The target was the BRCT domain of DNA ligase from Limosilactobacillus reuteri.

Target sequence: NPDSEWNGRRVVLTGKLTEMTRGEAKSWLENHGAKVTESVSKKTDIVIAGADAGSKLTKAQNLGIDVWNEQQFSQAMKEEQ

Starting antibody Fv, numbered sequentially along its heavy (HC) and light (LC) chains: VH: QVQLQQPGTDLVKPGASVKLSCKASGYNLTLFIFHWVKQRPGQGLEWIGNISPVLGLINQNEKFKNKATLTVDKSSSTAYMHLSSLTSEDSAVYYCAINRFPTKYWGQGTTLTVSS VL: DIVMTQSQKFMSTSVGDRVSVTCKASQNVDDKVAWYQQKPGQSPKALIYSASNRVSGVPDRFTGSGSGTDFTLTISDVQSEDLTEYFCEQMFDLQRTFGGGTKLEIK

Predicted complex (target, then binder):
């Protein structure tokens, strides 16, 4: 969806999700044009952090990258559709 | 909709201190990073620093290390910036802002006047 | 710090024209550039994020382009309310920096 706010965005998923699997989250993001990557870098647009997110969360903060929890992501998914 | 409330103006004397506030409402904002930005009249925007309530991390422009102290009250979703030893150079509009992907939300700014 | 340069502080234009505001980064900032509009006495309002993505609710006449070091905000069919100031910001580095601003004025 070229009109999606996610189109072209670089997303890192980290930690454990409870409302969906990481595979489901990844598929949704990719279907909306996002690029899901494994590592946090300055190119990362947002980190979606579940439980036990660890060092990726700290790295995101130190680089100034937005972090959402699962509830914020779930809400954004509902608003997109 | 996220909204950031800042007091409109403050007038202080040189040498004093002031504590500026930025109250967030709307979504759960505890994961968002609060940024502070200075704008002097007729000049551009200057980043002061940021603070993460959840991570307890503070990053600050070295220029403001001895001028500004950033804190947050998570229970009220309010960020604070304490400015010390005020001079006329500190007269400016001070904005708070948060990044809510994909965009940035700005408070209305507090106009600080330091008058001798 | 990464320096963001808006080489023109003032630009003259007319309602209905097409105008381009430029912003140059002192080093590669990928696509991590945002554009803001600021009217007198008001806080900045986001127009463009990630160099080319329009913020929801921003009119189609605003477009952003560029990557790396050279960035452009283009306003097609300029309206009277667009005759105000525009800033770029890089968000590639933790130390955020802003361009000096470009004021659009009536010709």
């Amino acid at each position: 969806n070229p009109d999606s706010e996610w189109n072209g965005r670089r997303v890192v998923l980290t930690g454990k999700l409870t409302e969906m699997t990481r595979g489901e989250a990844k598929s949704w993001l990719e279907n909306h044009g996002a690029k899901v990557t494994e590592s946090v870098s300055k190119k990362t647009d947002i980190v979606i952090a579940g439980a036990d997110a660890g060092s990726k969360l700290t790295k995101a903060q130190n680089l100034g990258i937005d972090v959402w929890n699962e509830q914020q992501f779930s809400q954004a998914m509902k608003e997109e559709q | 909709q996220v909204q950031l409330q800042q007091p409109g103006t403050d007038l202080v004397k040189p040498g004093a201190s002031v504590k500026l506030s930025c109250k967030a409402s709307g979504y759960n904002l505890t994961l968002f990073i609060f940024h502070w930005v200075k704008q002097r009249p007729g000049q551009g925007l200057e980043w002061i620093g940021n603070i993460s309530p959840v991570l307890g991390l503070i990053n600050q422009n070295e220029k403001f290390k001895n001028k500004a102290t950033l804190t947050v009250d998570k229970s009220s979703s309010t960020a604070y910036m304490h400015l010390s030893s005020l001079t006329s150079e500190d007269s400016a509009v001070y904005y708070c802002a948060i990044n809510r992907f994909p965009t940035k939300y700005w408070g209305q700014g507090t106009t600080l006047t330091v008058s001798s | 710090d990464i320096v963001m340069t808006q080489s023109q502080k003032f630009m003259s234009t007319s309602v209905g024209d097409r105008v381009s505001v430029t912003c140059k980064a002192s080093q590669n900032v990928d696509d991590k550039v945002a554009w803001y509009q600021q009217k007198p006495g008001q806080s900045p309002k986001a127009l463009i994020y990630s160099a080319s993505n329009r913020v929801s609710g921003v009119p189609d006449r605003f477009t952003g382009s560029g990557s790396g070091t050279d960035f452009t905000l283009t306003i097609s069919d300029v309206q009277s309310e667009d005759l105000t100031e525009y800033f770029c910001e890089q968000m590639f580095d933790l130390q955020r920096t802003f361009g000096g601003g470009t004021k659009l004025e009536i010709k």

All structures and binding outcomes were predicted, and nothing was measured.

The first step altered the binder by HC F32Y+F101V, loosening its predicted grip. HC Tyr32 kept target Trp68 but lost Gln72. In CDR-H3, Val101 still met target Trp6, Ile46 and Trp68, but lacked the phenylalanine's contact with Arg9 and backbone hydrogen bond to Asp66. The pose also shifted, leaving the cause uncertain. The starting design was kept.

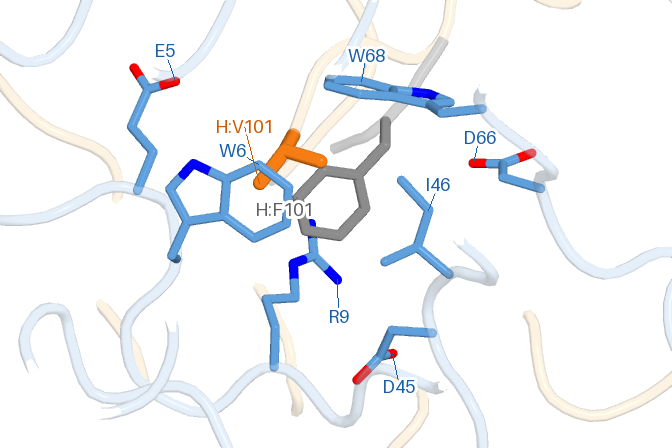
HC F101V near target Trp6, Ile46 and Trp68, with the old side chain gray, the new one orange and the target blue. Dashes in these pictures mark polar contacts in a single prediction; the discussion ignores those that don't recur across predictions.

The edits HC N99V + LC S50N+L94Y severely compromised predicted affinity and were dropped. HC Val99 leaned on target Asp66, while HC Phe101 lost its hydrogen bond there. LC Asn50 added a bond to target Asp45, and LC Tyr94 kept target Leu63 but lost Asn62. A nonpolar valine may have suited the aspartate poorly, but no edit was isolated.

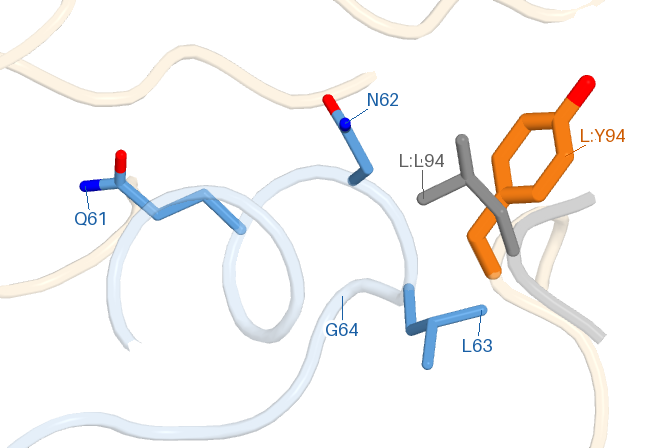
LC L94Y near target Asn62 and Leu63.

Relative to the starting design, HC R100T + LC L94V did not appreciably alter the modelled association, and neither was retained. HC Thr100 hydrogen-bonded to target Trp68, where arginine had only grazed Asp66. LC Val94 exchanged target Asn62 for Gly64. Elsewhere, HC Asn28 lost its bond to target Gln72, so gains and losses may have cancelled.

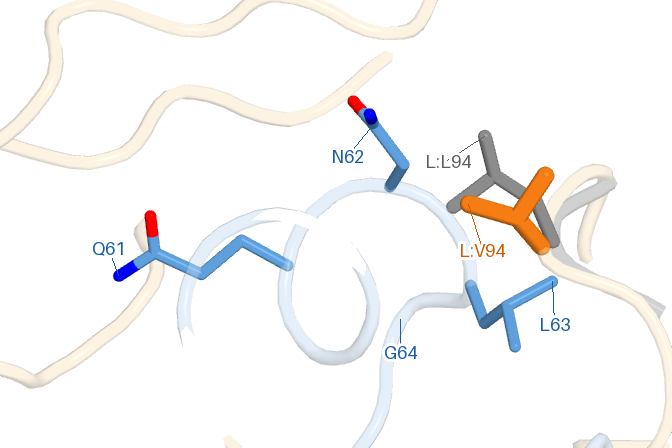
LC L94V near target Asn62, Leu63 and Gly64.

For LC K32H+S50Q+R96Y, the predicted binding outlook was strongly negative, and the set was discarded. No reliable pose emerged. The original residues had all made polar contacts: LC Lys32 a salt bridge with target Asp45, LC Ser50 a hydrogen bond to target Arg9, and LC Arg96 another to the backbone of target Gly64. Histidine, usually uncharged, would be a poor substitute in that salt bridge.

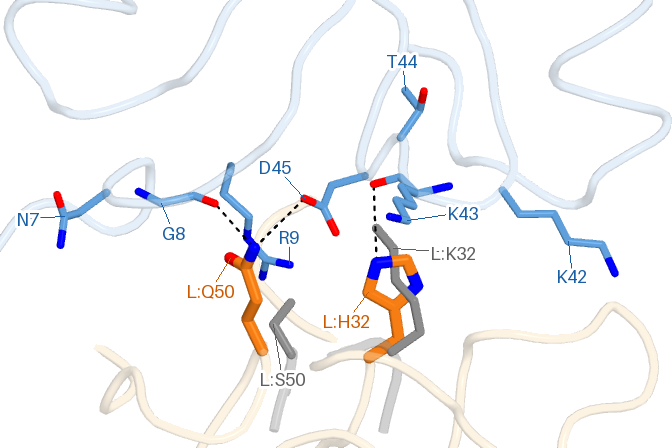
LC K32H+S50Q near target Arg9, Lys43 and Asp45.

Following HC L31F+I33L + LC N53R, the complex showed improved predicted binding and became the best design so far. In CDR-H1, Leu31 had touched target Trp68 and Asn69. HC Phe31 spread across target Ala49, Leu57, Val67 and Asn69, a largely hydrophobic patch suited to a ring, and its backbone bonded to Gln61. HC Leu33 kept the isoleucine's partners. LC Arg53 reached the backbone of target Glu5 and Asn7, despite the like charge of nearby Arg9. The credit could not be divided.

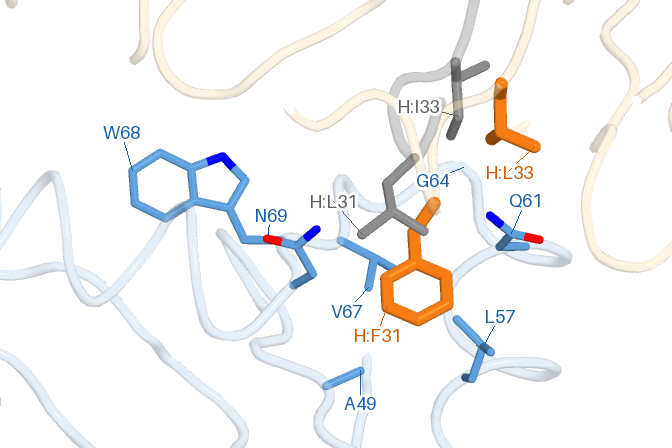
HC L31F+I33L near target Ala49, Leu57, Gln61 and Val67.

The binder was next altered by LC L94V alone, which tightened its predicted grip and was carried forward. In CDR-L3, valine touched target Asn62 and Leu63 just as leucine had, so the local contacts did not explain the gain. Farther off, HC Asn28 acquired a hydrogen bond to target Asn69.

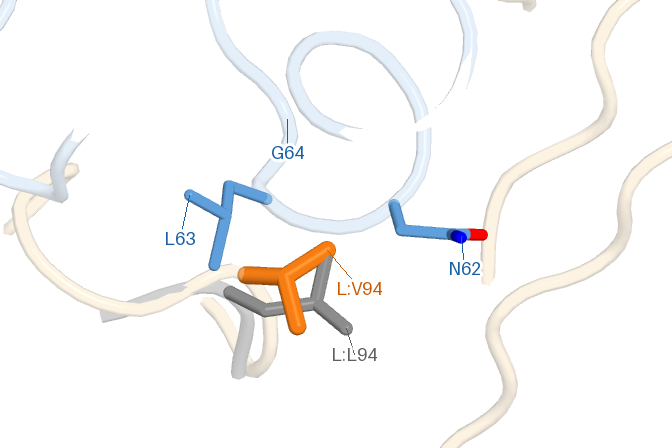
LC L94V near target Asn62 and Leu63.

The edits HC L55F+P102R + LC R53I sharply reduced predicted affinity and were set aside. HC Phe55 kept target Leu57 but lost Thr58 and Gln61, and LC Ile53 could not make the arginine's hydrogen bonds to the target backbone. HC Arg102 formed a salt bridge with target Asp45, which the proline had not reached, but this apparently did not compensate.

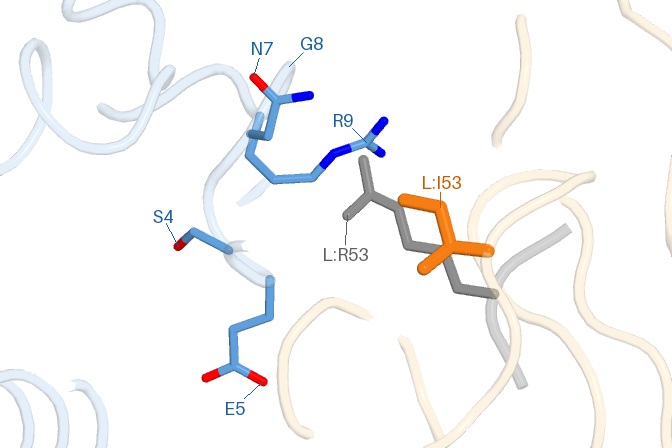
LC R53I near target Glu5, Asn7 and Arg9.

Relative to the best design so far, HC F31Y+F101Y strengthened the modelled association, and both were adopted. HC Tyr31 kept most of the ring's contacts and added a hydrogen bond to the backbone of target Gly50. HC Tyr101 traded target Trp6 and Arg9 for Asp45, and its backbone now bonded to Trp68 as well as Asp66. LC Asp31 also gained a salt bridge with target Arg9. Either tyrosine could have been responsible.

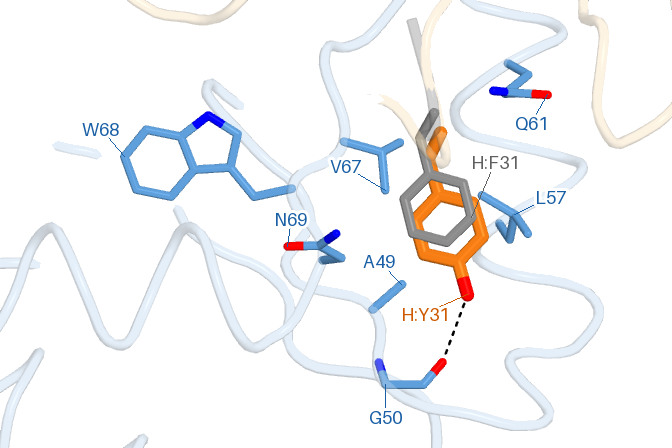
HC F31Y near target Ala49, Gly50, Leu57 and Val67.

The predicted outlook for HC Y31G + LC S50G was much poorer, and both were dropped. Without a side chain, HC Gly31 only brushed target Gln61 and Val67, and neighbouring HC Thr30 lost its bond to target Asn69. LC Gly50 gave up the serine's bond to target Arg9. Uncovering the hydrophobic patch was a plausible major cost.

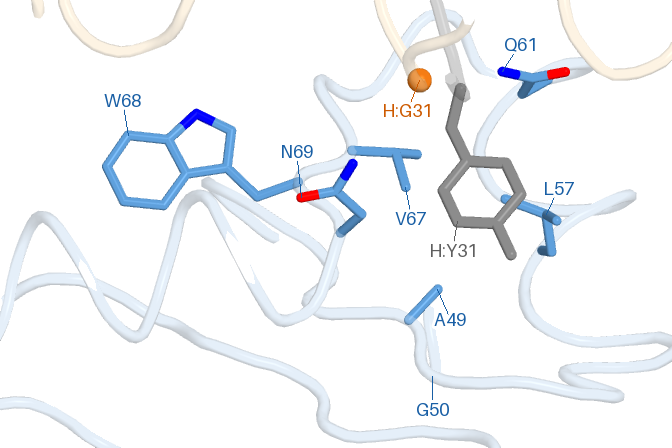
HC Y31G near target Ala49, Leu57 and Val67.

Following HC R100K, predicted binding was essentially unchanged, and arginine stayed. Both side chains were positively charged and made only glancing contact with target Asp66 and Gln72, suggesting that this position contributed little directly.

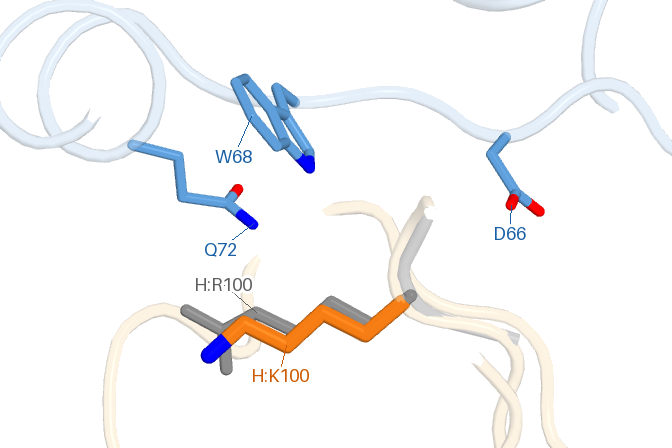
HC R100K near target Asp66, Trp68 and Gln72.

Altering the binder by LC V94E+R96F left its predicted grip about as it was, and the pair was not kept. LC Glu94 stayed against target Leu63 and added a salt bridge with Lys42. LC Phe96 rested on target Gly64 in place of the arginine's hydrogen bond. The changes may have offset each other, or both may have been minor.

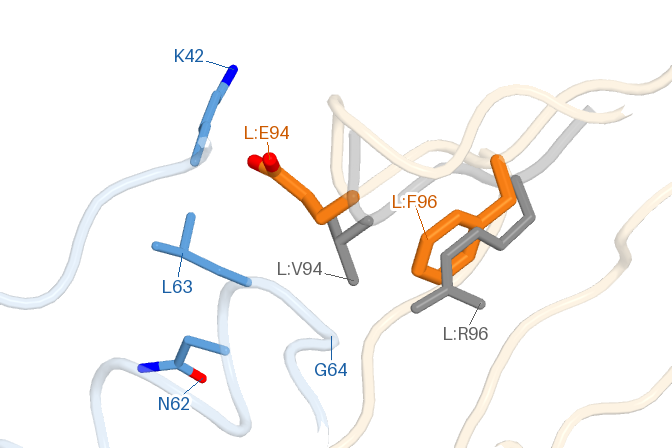
LC V94E+R96F near target Lys42, Leu63 and Gly64.

The edit HC L57I spared predicted affinity and was not adopted. In CDR-H2, leucine had touched target Thr58, while isoleucine also reached Gln61 and Asn62. The wider contact with these polar helix residues brought no evident benefit.

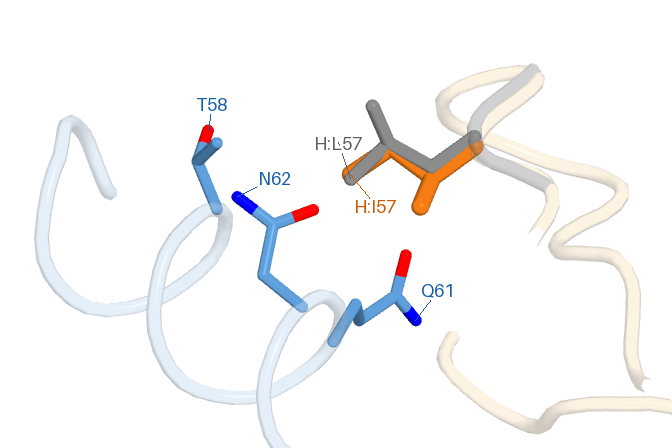
HC L57I near target Thr58, Gln61 and Asn62.

Against the best design so far, HC Y31R+L55V + LC R96A greatly weakened the modelled association and was discarded. No dependable pose was found. The edits replaced the ring on the hydrophobic patch with a charged side chain, shortened the leucine against target Leu57 and Thr58, and removed the side chain bonded to target Gly64. Losing the ring was a likely contributor, consistent with the step involving HC Y31G.

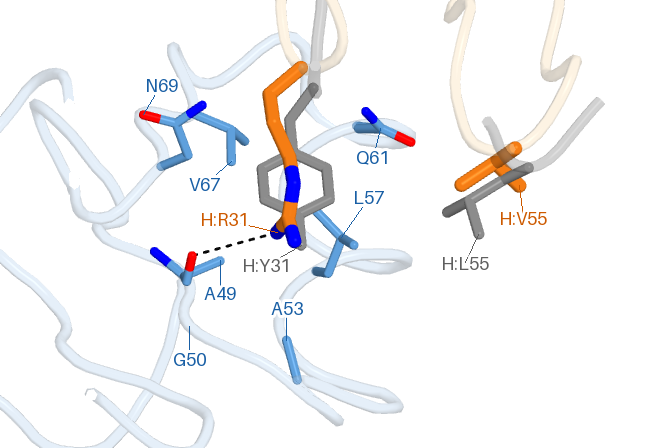
HC Y31R+L55V near target Ala49, Leu57 and Val67.

For HC F32L + LC D30I+K32R, the predicted outlook was strongly negative, and none was retained. HC Leu32 lost the phenylalanine's faint contact with target Gln61. LC Ile30 pressed on target Lys43, which aspartate had only skimmed. LC Arg32 kept the salt bridge with target Asp45 and added bonds to the backbone of Lys42 and Thr44. These contacts did not explain the drop, though removing an acid beside a basic loop may have mattered.

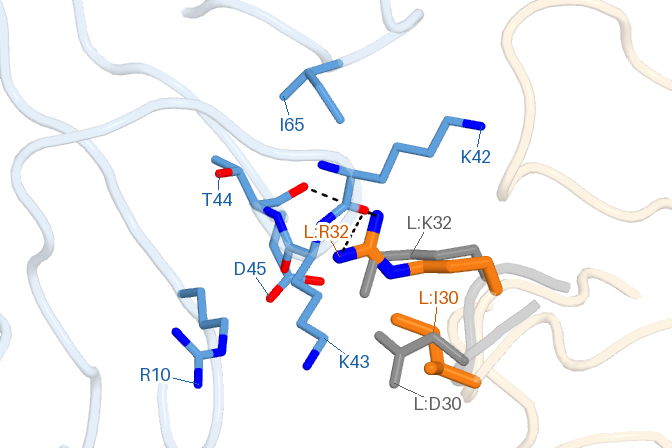
LC D30I+K32R near target Lys42, Lys43 and Asp45.

Following HC N28Q, the complex showed about the same predicted binding, and asparagine stayed. The longer amide kept target Gln72, reached Gln71 and hydrogen-bonded to Asn69. Such polar contacts may gain little over contacts with water.

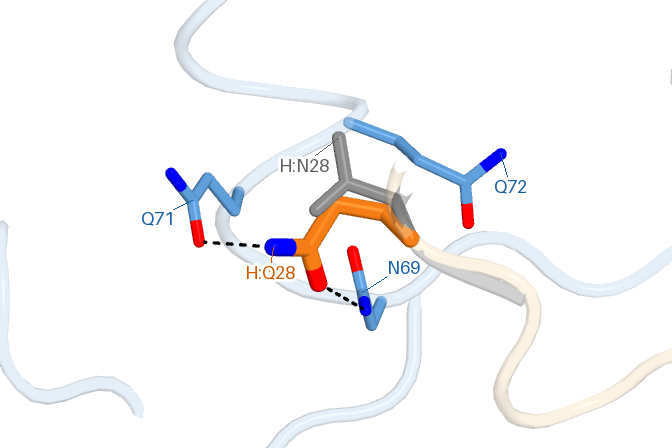
HC N28Q near target Asn69, Gln71 and Gln72.

The binder was altered by HC Y31F+F32V+R100L, with little change in its predicted grip, and the edits were not carried forward. HC Phe31 lost the bond to target Gly50 but still covered the hydrophobic patch and added Trp68. HC Val32 and Leu100 remained marginal, like the residues they replaced. This suggested that the ring at HC 31 mattered more than its hydroxyl.

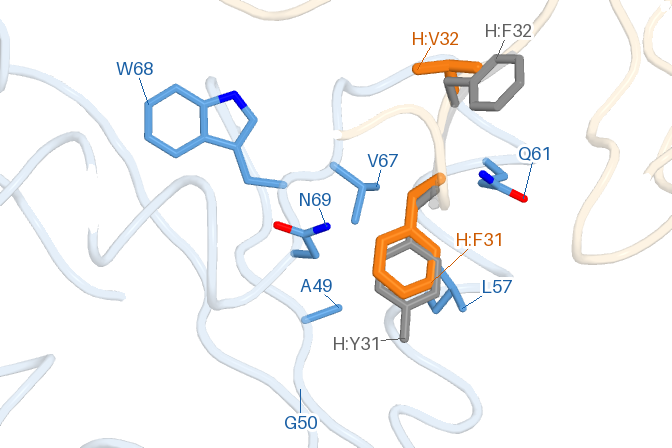
HC Y31F+F32V near target Gly50, Leu57, Val67 and Trp68.

The edits HC L33F + LC F92S heavily compromised predicted affinity and were dropped. HC Phe33 kept target Gln61 but exchanged Gly64 for Val67, and hydrogen bonds from CDR-H2 rearranged. LC Ser92 scarcely reached target Lys42, against which phenylalanine had rested, and LC Lys32 lost its bond to the backbone of target Lys43. Either added bulk in the heavy chain or lost packing in the light chain could have been the cause.

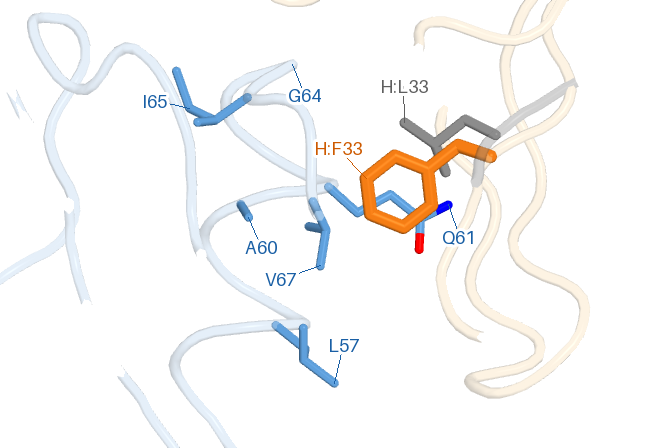
HC L33F near target Gln61, Gly64 and Val67.

The best design overall carried HC L31Y+I33L+F101Y + LC N53R+L94V. It was predicted to bind far better than the start, with a confidently modelled interface.

Final sequence: VH: QVQLQQPGTDLVKPGASVKLSCKASGYNLTYFLFHWVKQRPGQGLEWIGNISPVLGLINQNEKFKNKATLTVDKSSSTAYMHLSSLTSEDSAVYYCAINRYPTKYWGQGTTLTVSS VL: DIVMTQSQKFMSTSVGDRVSVTCKASQNVDDKVAWYQQKPGQSPKALIYSASRRVSGVPDRFTGSGSGTDFTLTISDVQSEDLTEYFCEQMFDVQRTFGGGTKLEIK

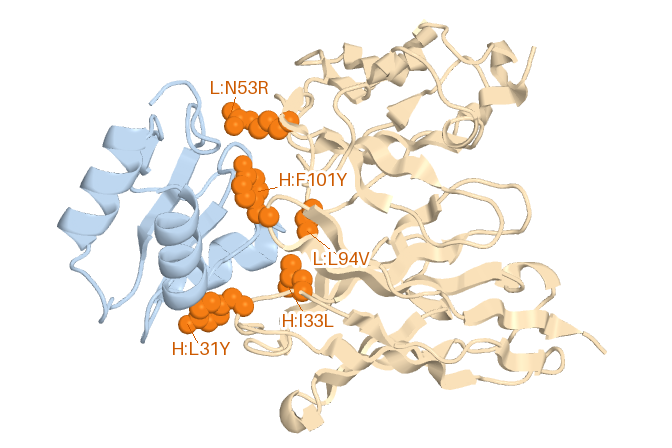
The whole final complex, with the target pale blue, the binder pale orange and side chains differing from the start as orange spheres.

The predictions favored an aromatic ring at HC 31, covering target Ala49, Leu57 and Val67, and tyrosine at HC 101, against target Ile46 with its backbone bonded to Asp66 and Trp68. Medium aliphatic side chains suited HC 33 and 55 along the target helix from Leu57 to Gln61. Valine at LC 94, beside target Leu63, was the only edit to improve predicted binding alone.

On the target's charged loops, the favored design paired LC Lys32 with Asp45, LC Asp31 and Ser50 with Arg9, LC Phe92 and Asp93 with Lys42, and LC Arg53 with the backbone of Glu5 and Asn7. HC 28, 57 and 100 tolerated the substitutions tried, and extra contacts there brought no predicted gain. The predictions argued against glycine or arginine at HC 31, phenylalanine at HC 33 or 55, and removing the light chain's contacts with these loops, although all of those warnings came from combined edits.